The patch this binder covers is where several strands of the target meet a loop and two stretches of helix. It is a mixed surface, with greasy and aromatic side chains set beside polar ones and a few arginines. The target is a deazaflavin-dependent oxidoreductase of the nitroreductase family, from an actinomycete, and the sequence may be only one domain of it. The binder is a nanobody, which reaches its target through three loops, CDR1 to CDR3.

Target sequence: MTNLILTVKGRRSGRWLRTGLFFGEDDGRYILVASGSAVTHTHPDWYLNVVANPGVGVQILAERFRARARTAEGPERDRLWRKMTALAPVYRTYEARSRRQIPVVILERV
Starting binder: QVQLVESGGGSVQAGGSLRLSCAASGTTVSNYLMGWFRQAPGKEREGVAALNPVIGKAYYADSVKGRFTVSLDNAKNTVYLQMNSLKPEDTALYYCAATDPDAGFGLDPEFYKYWGQGTQVTVSA

Predicted starting complex, target first:
């Protein structure tokens, strides 16, 4: 199971924060799922930071690069959601327990 | 404030069994991705097992699959690591760790926020 390290500016602190996330690939882009807490039904802090500060750092294995994040919408979101749930079926369990649509985030290398 | 305390370490002969406990305070263990890690002298800390509390799914390092089992007791707010068929190579200081469930599904120690002090497991030939 492959993870990336996301570096994003904290929306409250202004500090650069690092988190490890499972990711998928699609057409040269990197796909994240902001599943959040199944207990509180809230978006994860890393996602809220990405929305506020979409210029992010990415590390995959030894490769480090910068990317711009955006939330997938409409048919693009639906296609990527199917791809990500095929890759990690646990996301269907999170979806079933969530009262909110789980965001799908696209990272495009800049 | 999340606090994790490991117990149950000790010395056993190869082929023996031990059960480690990780008692949590300041939080409910089912709110976190819970992990077990180990570090032998002169080696890097490595992931052993992790439990996703939402679905109760466990993940294991290849070196321990079929021998180790992670489980949760909500009533005691405790995570367990049952270690069977122990080998001298399993000798290490074992740590319990916790992180937010959205941090991924890896056994990478870098993704875990909260750590216990560790409990020693020694397996003699």
């Amino acid at each position: 199971m492959t993870n990336l390290i996301l570096t994003v500016k904290g929306r409250r602190s202004g500090r650069w924060l690092r988190t490890g996330l499972f990711f998928g690939e699609d057409d040269g882009r990197y796909i994240l799922v902001a599943s959040g807490s199944a207990v509180t039904h809230t978006h994860p802090d890393w996602y809220l930071n990405v929305v506020a500060n979409p210029g992010v750092g990415v590390q995959i294995l030894a490769e480090r690069f910068r990317a711009r994040a955006r939330t997938a919408e409409g048919p693009e979101r639906d296609r990527l959601w199917r791809k990500m749930t095929a890759l990690a079926p646990v996301y269907r369990t999170y979806e079933a327990r969530s009262r909110r649509q789980i965001p799908v985030v696209i990272l495009e290398r800049v | 404030q999340v606090q994790l305390v490991e117990s149950g370490g000790g010395s056993v002969q190869a082929g023996g069994s031990l059960r480690l406990s990780c008692a949590a305070s300041g939080t409910t263990v089912s709110n976190y991705l819970m992990g077990w890690f180990r570090q032998a002298p002169g080696k890097e800390r490595e992931g052993v097992a992790a439990l996703n509390p939402v679905i109760g799914k466990a993940y294991y390092a290849d070196s321990v699959k079929g021998r180790f089992t992670v489980s949760l007791d909500n009533a005691k707010n405790t995570v367990y690591l049952q270690m069977n068929s122990l080998k001298p190579e399993d000798t290490a200081l074992y740590y319990c760790a916790a992180t937010d469930p959205d941090a991924g599904f890896g056994l990478d120690p870098e993704f875990y926020k909260y750590w216990g002090q560790g409990t020693q497991v020694t397996v003699s030939a």

Residues are numbered sequentially along each chain. Nothing here has been measured: the structures are modelled, and every effect reported rests on how a structure prediction model scores the interface.

In the starting model, the binder's N31 (CDR1) packs against the target's V39, and V54 (CDR2) against the target's Y94. The long CDR3 does the rest: D102 rests on the target's P44, E110 forms a salt bridge with its R18, and F111 packs on its I5 and G20. Each step below makes one or more changes to the current lead, which at first is this starting design.

Problem: The binder's T99 sits at the start of CDR3 and has no steady contact with the target. The change is T99->V, which swaps a polar side chain for a greasy one of similar size. Does the variant bind the target less or more avidly than the current lead?

Solution: Less avidly, by prediction. The model finds no pose for V99 that it trusts, and since T99 touched nothing steadily, the contacts don't explain the drop. T99 stays.

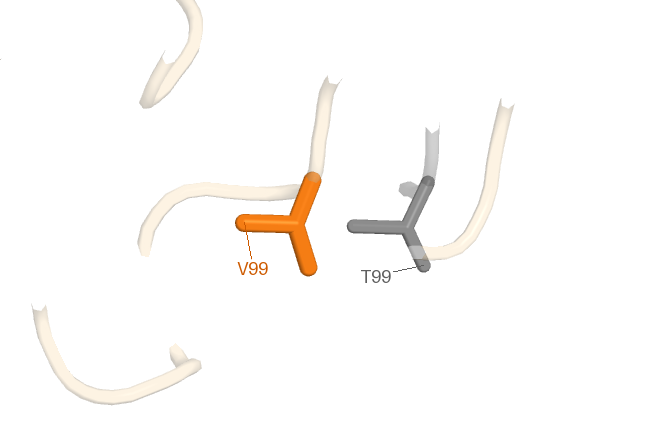
Close-up of T99->V, with the old side chain in gray and the new one in orange; no target residue (blue) is close enough to be drawn. The close-ups each come from a single predicted structure, whose polar contacts are dashed; only those that persist from model to model count as bonds in the text.

Problem: F105, midway along the binder's CDR3, makes only a glancing contact with the target's N3. The change is F105->R, a long positive side chain for an aromatic one. Helps, hurts, or neutral?

Solution: Hurts, the model predicts. No trustworthy placement emerges for R105. Losing a greasy ring is a possible reason, though one light contact is thin evidence for it. F105 stays.

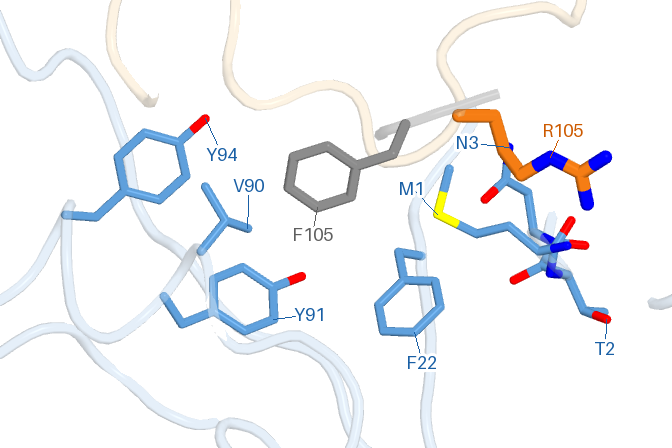
Close-up of F105->R, laid onto the earlier design's pose, near target residues N3, F22, V90, Y91 and Y94.

Problem: The same F105, with the same slight touch on the target's N3, is now cut down: F105->A. Does this change hurt or help binding to the target?

Solution: It hurts, again as a prediction. A105 has no reliable pose either. Alanine brings no charge, so charge alone can't account for both results at this position; what the two variants share is the loss of the aromatic ring. The lead is still the starting design.

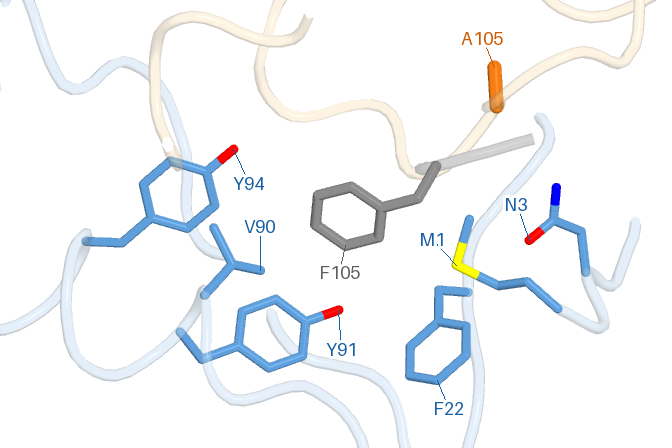
Close-up of F105->A, laid onto the earlier design's pose, near target residues N3, F22, V90, Y91 and Y94.

Problem: T99->V returns with a partner, as T99->V/K113->A. K113 sits near the end of the binder's CDR3, and neither T99 nor K113 holds a steady contact with the target. Any predicted binding penalty from the pair?

Solution: None; it's a predicted bonus. The whole pose shifts. V99 now grazes the target's T19 and G20, and A113 grazes R18 and T19. Elsewhere, N31 trades its packing on V39 for a hydrogen bond to S37, D100 packs on W46, and D102 pairs backbone to backbone with F22. Removing a positive charge near the target's R18 may help, but K113->A was never tried alone, and T99->V alone was predicted to be worse. Both changes are carried forward.

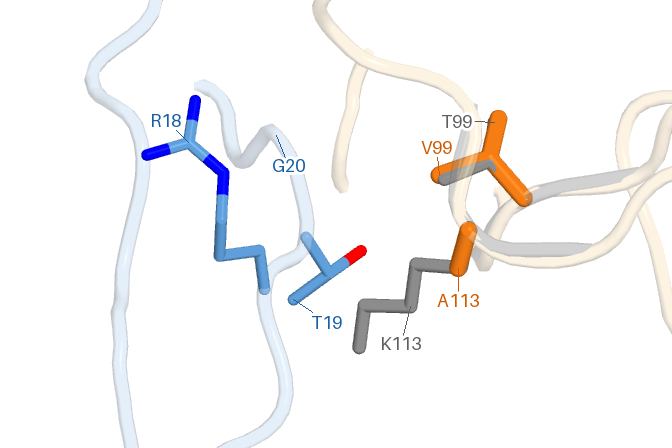
Close-up of T99->V/K113->A, with the old binder laid onto the new pose, near target residues R18, T19 and G20.

Problem: G104, in the middle of the binder's CDR3, lightly touches the target's M1. The change is G104->A, which adds a single methyl group. Does the variant bind less or more avidly than the current lead?

Solution: Less avidly, and by a large predicted margin. The model loses confidence in where A104 sits. The faint contact with M1 is too little to explain so big a drop. G104 stays.

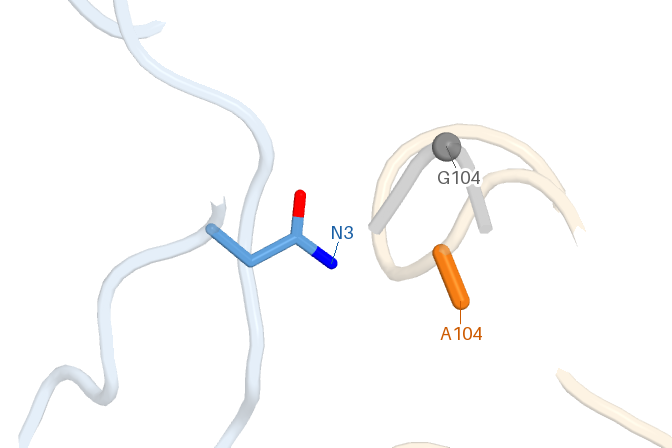
Close-up of G104->A, near target residue N3.

Problem: E110, late in the binder's CDR3, packs on the target's I5 in the current lead. The change is E110->D, which keeps the negative charge on a shorter side chain. Rate it: helps, hurts, or neutral?

Solution: Neutral, as far as the model can tell. D110 merely brushes I5. The shorter reach probably explains the thinner contact, while the kept charge may be why little is lost. The change isn't carried forward.

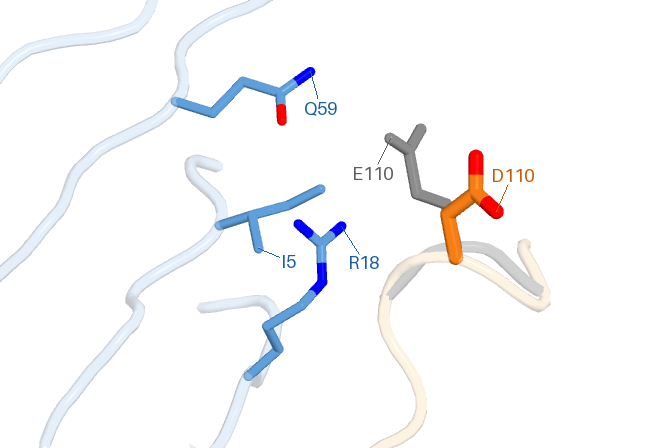
Close-up of E110->D, near target residues I5, R18 and Q59.

Problem: D102, in the binder's CDR3, is the busiest residue of the current lead. Its backbone pairs with the backbone of the target's F22, while its side chain packs on A34 and S35 and hydrogen-bonds to S35, to that residue's backbone and to W46. The change is D102->R. Does it hurt or help binding?

Solution: It hurts badly, by prediction. R102 has no pose the model stands behind. Arginine is larger and carries the opposite charge, so it is unlikely to take over the hydrogen bonds of a small acid. D102 stays.

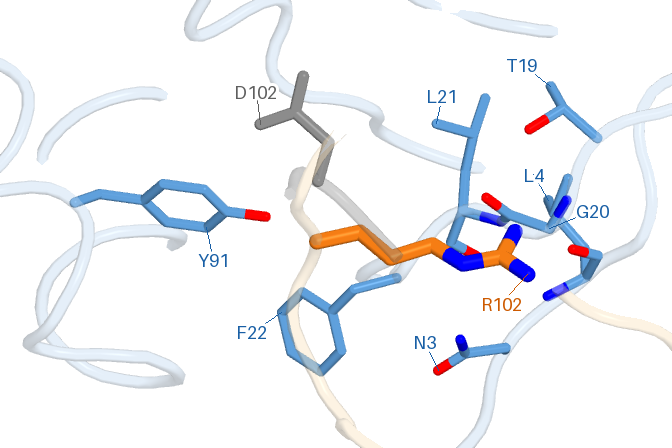
Close-up of D102->R, laid onto the earlier design's pose, near target residues N3, L4, T19, G20, L21, F22 and Y91.

Problem: Two changes come together, V54->P/V99->N. V54, in the binder's CDR2, packs on the target's Y94 and hydrogen-bonds through its own backbone to R97. V99 grazes T19 and G20. Any predicted binding penalty?

Solution: Yes, a large one. Neither new residue is placed with confidence. Proline's rigid ring could upset the backbone bond to R97, and asparagine is more polar than valine, but the pair can't say which change does the harm. Neither is kept.

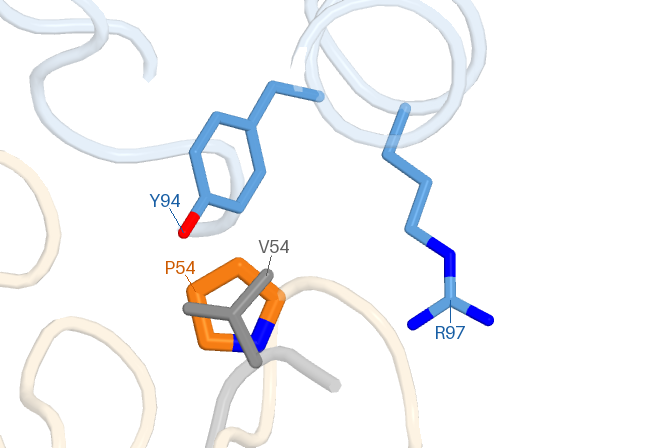
Close-up of V54->P from the double change V54->P/V99->N, near target residues Y94 and R97.

Problem: Another pair, V99->E/G104->L. In the current lead, the binder's V99 grazes the target's T19 and G20, and G104 lightly touches M1. Is the variant less or more avid than the current lead?

Solution: Far less avid, the model predicts. Both new side chains lack a dependable pose. One change brings in a charge and the other a good deal of bulk; either might be the cause, and the step doesn't separate them. V99 and G104 stay.

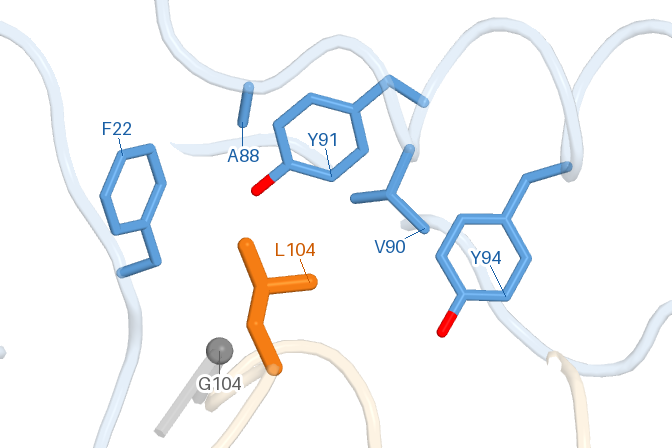
Close-up of G104->L from the double change V99->E/G104->L, near target residues F22, A88, V90, Y91 and Y94.

Problem: F111, near the end of the binder's CDR3, packs on the target's N3, I5 and G20, and its backbone pairs with that of G20. The change is F111->D. Helps, hurts, or neutral?

Solution: Hurts, by prediction. The model can't settle D111 against the target. A small charged side chain is a poor substitute for a greasy ring beside I5, which is the likely reason. F111 stays.

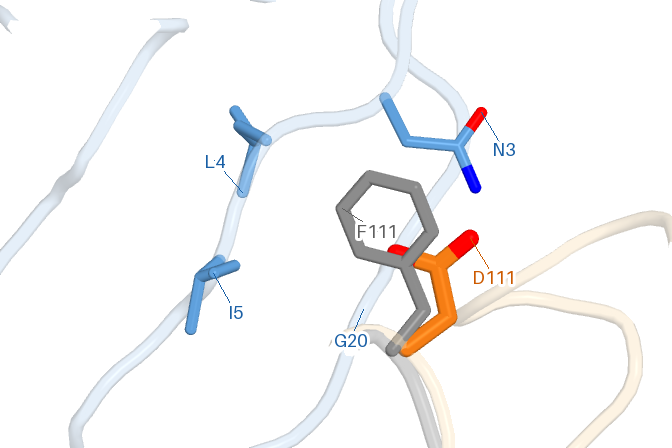
Close-up of F111->D, laid onto the earlier design's pose, near target residues N3, L4, I5 and G20.

Problem: D100, early in the binder's CDR3, packs on the target's W46. The change is D100->E, with the same charge on a slightly longer side chain. Does it hurt or help binding to the target?

Solution: It hurts, with a large predicted loss. E100 isn't confidently placed. Since the charge is unchanged, the extra length is the likelier culprit. D100 stays.

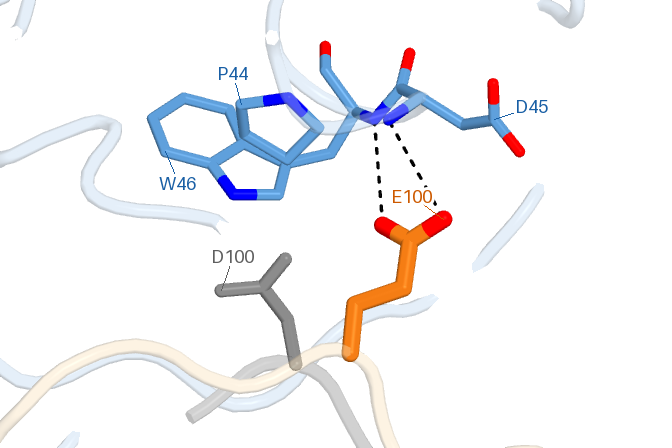
Close-up of D100->E, near target residues P44, D45 and W46.

Problem: Back to F111, which packs on the target's N3, I5 and G20 and pairs with G20 through its backbone. This time the change is F111->W, one aromatic for a larger one. Any predicted binding penalty?

Solution: None, and no bonus either. W111 keeps its packing on N3 and its backbone pairing with G20, but neither it nor E110 still packs on I5. In exchange, P101 packs on G36, D102 hydrogen-bonds to the backbone of G36, and G104 takes over from A103 a backbone hydrogen bond to N3. The gains and losses seem to cancel out. F111 remains in the lead.

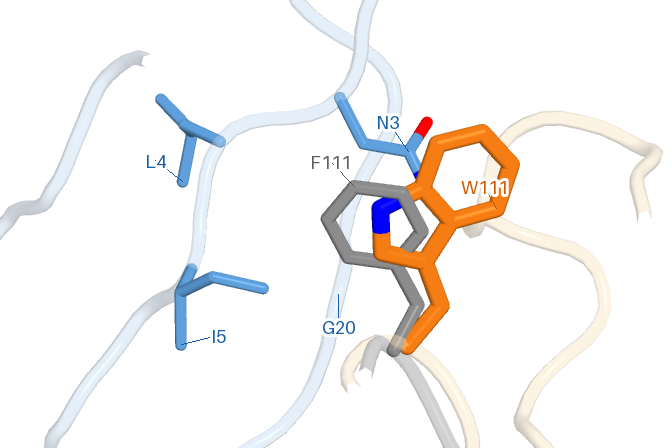
Close-up of F111->W, near target residues N3, L4, I5 and G20.

Problem: D102 again, with its backbone pairing to the target's F22, its packing on A34 and S35, and its hydrogen bonds to S35 and W46. The change is D102->E, which keeps the charge and adds length. Less or more avid than the current lead?

Solution: Much less avid, by prediction. E102 finds no convincing pose. As the charge is intact, size probably matters here: the site seems to suit a short acid. D102 stays.

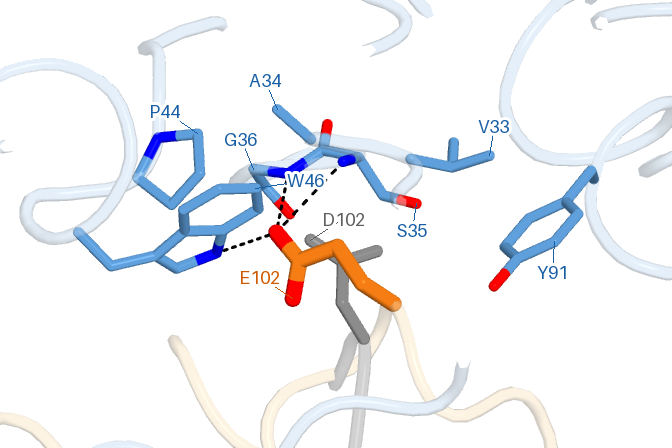
Close-up of D102->E, near target residues V33, A34, S35, G36, P44, W46 and Y91.

Problem: P101 lies between those two aspartates in the binder's CDR3 and only skims the target's Y94. The change is P101->L. Rate it: helps, hurts, or neutral?

Solution: Helps, and the predicted gain is large. L101 now packs properly on Y94. A greasy side chain against an aromatic ring is a favorable match, and probably part of the reason. L101 joins the lead.

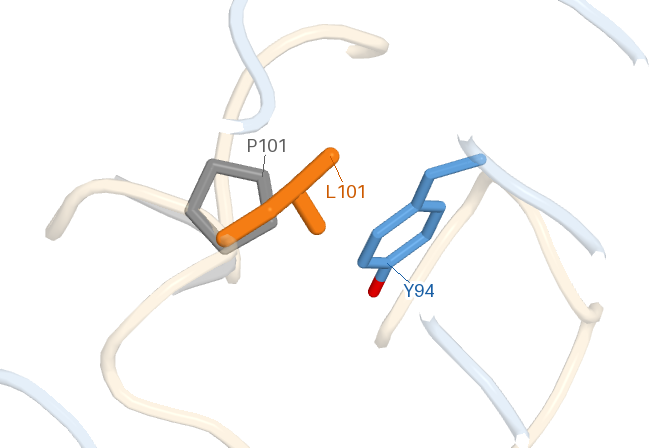
Close-up of P101->L, near target residue Y94.

Problem: With L101 in place, G104->A is tried again. G104 has no steady contact with the target in this lead; its neighbor A103 makes a backbone hydrogen bond to N3. Does the change hurt or help?

Solution: This time it helps, the model predicts. A104 makes the backbone hydrogen bond to N3 in place of A103 and packs on F22, while D100 gains a hydrogen bond to W46. The added methyl group offers F22 a little greasy surface. The earlier attempt differed only in having P101, so the benefit appears to depend on L101, though the contacts don't show how. A104 is carried forward.

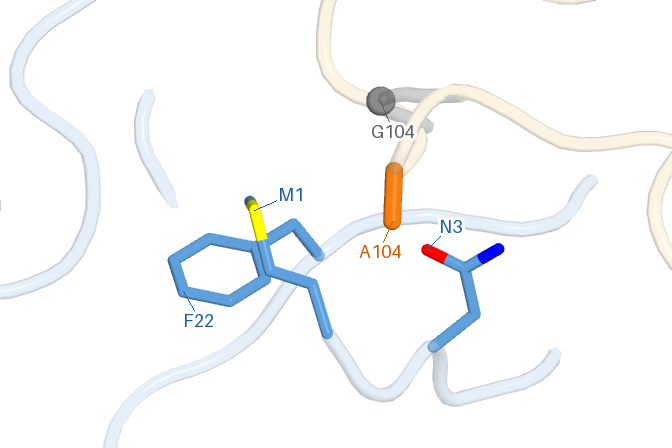
Close-up of G104->A in the lead carrying L101, near target residues M1, N3 and F22.

Problem: I55, in the binder's CDR2, packs on the target's V90 and T93. The change is I55->K. Any predicted binding penalty?

Solution: Yes, a heavy one. K55 just skims Y94. N52 loses its hydrogen bond to Y94, and V54 its packing on Y94 and R97. New contacts appear, with Y32 bonding to D45, V99 packing on T19 and D100 on P44, but they don't seem to make up for it. A charged lysine is a poor match for the greasy V90. I55 stays.

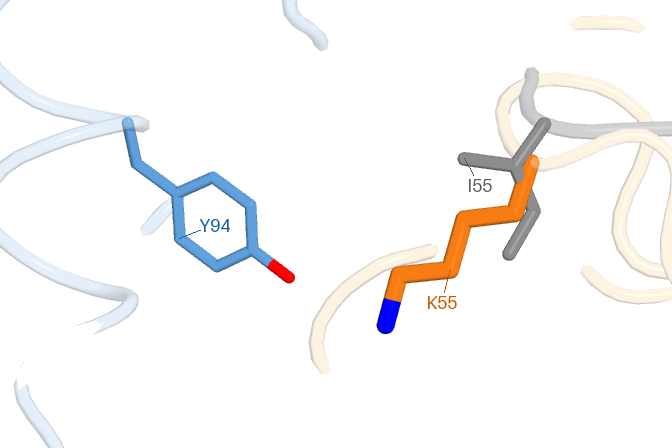
Close-up of I55->K, with the old binder laid onto the new pose, near target residue Y94.

Problem: L101 packs on the target's Y94 in the current lead. The change is L101->R, a long positive side chain for a greasy one. Is the variant less or more avid?

Solution: Less avid, by prediction. R101 still packs on Y94 and adds a hydrogen bond to the backbone of G36, and D102 gains a backbone hydrogen bond to Y91. However, E110 loses its salt bridge with R18, which may be what tips the balance. L101 stays.

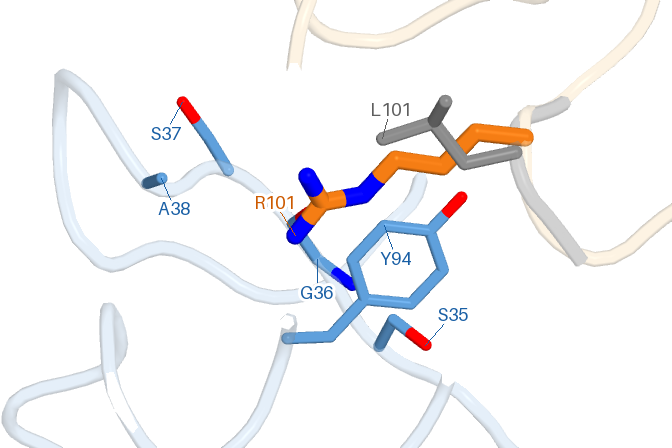
Close-up of L101->R, near target residues S35, G36, S37, A38 and Y94.

The overall best is therefore the starting design with T99->V/K113->A, P101->L and G104->A, predicted to bind far better than the start.

Final binder: QVQLVESGGGSVQAGGSLRLSCAASGTTVSNYLMGWFRQAPGKEREGVAALNPVIGKAYYADSVKGRFTVSLDNAKNTVYLQMNSLKPEDTALYYCAAVDLDAAFGLDPEFYAYWGQGTQVTVSA

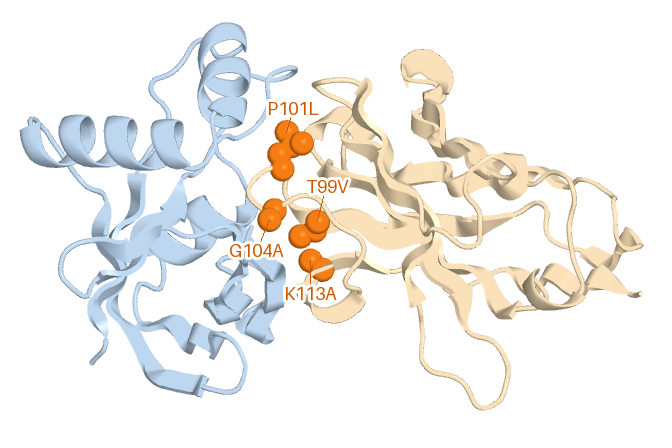
The whole final complex, with the target in pale blue, the binder in pale orange, and the side chains that differ from the start as orange spheres.

What does this target want from a binder? The predictions favor a CDR3 that carries most of the interface, with CDR2 covering the helix around the target's V90, Y94 and R97. Position 102 calls for a short acid: aspartate bonds to S35 and W46, and both glutamate and arginine are predicted to cost a lot. Position 100, beside W46, also favors aspartate over glutamate. Position 101 wants a greasy side chain on Y94, with leucine ahead of both proline and arginine. Position 111 wants an aromatic ring near N3 and G20; phenylalanine and tryptophan score alike, and aspartate loses. At position 110 either acid seems to do, and in the final model glutamate bridges to R18. In CDR2, a greasy residue at 55 suits V90 and T93, and lysine there is best avoided.

Other lessons carry more doubt. F105 is best left alone, though its contacts don't say why. Alanine at 104 is favored only alongside L101. Valine at 99 paid off only together with alanine at 113, and the part each plays is unresolved. The losses from V54->P and G104->L each came with a second change at 99, so they are cautions, not rules. The broader habit to take away is to match greasy with greasy, keep the short acids short, and retest a small change once its neighbors have changed.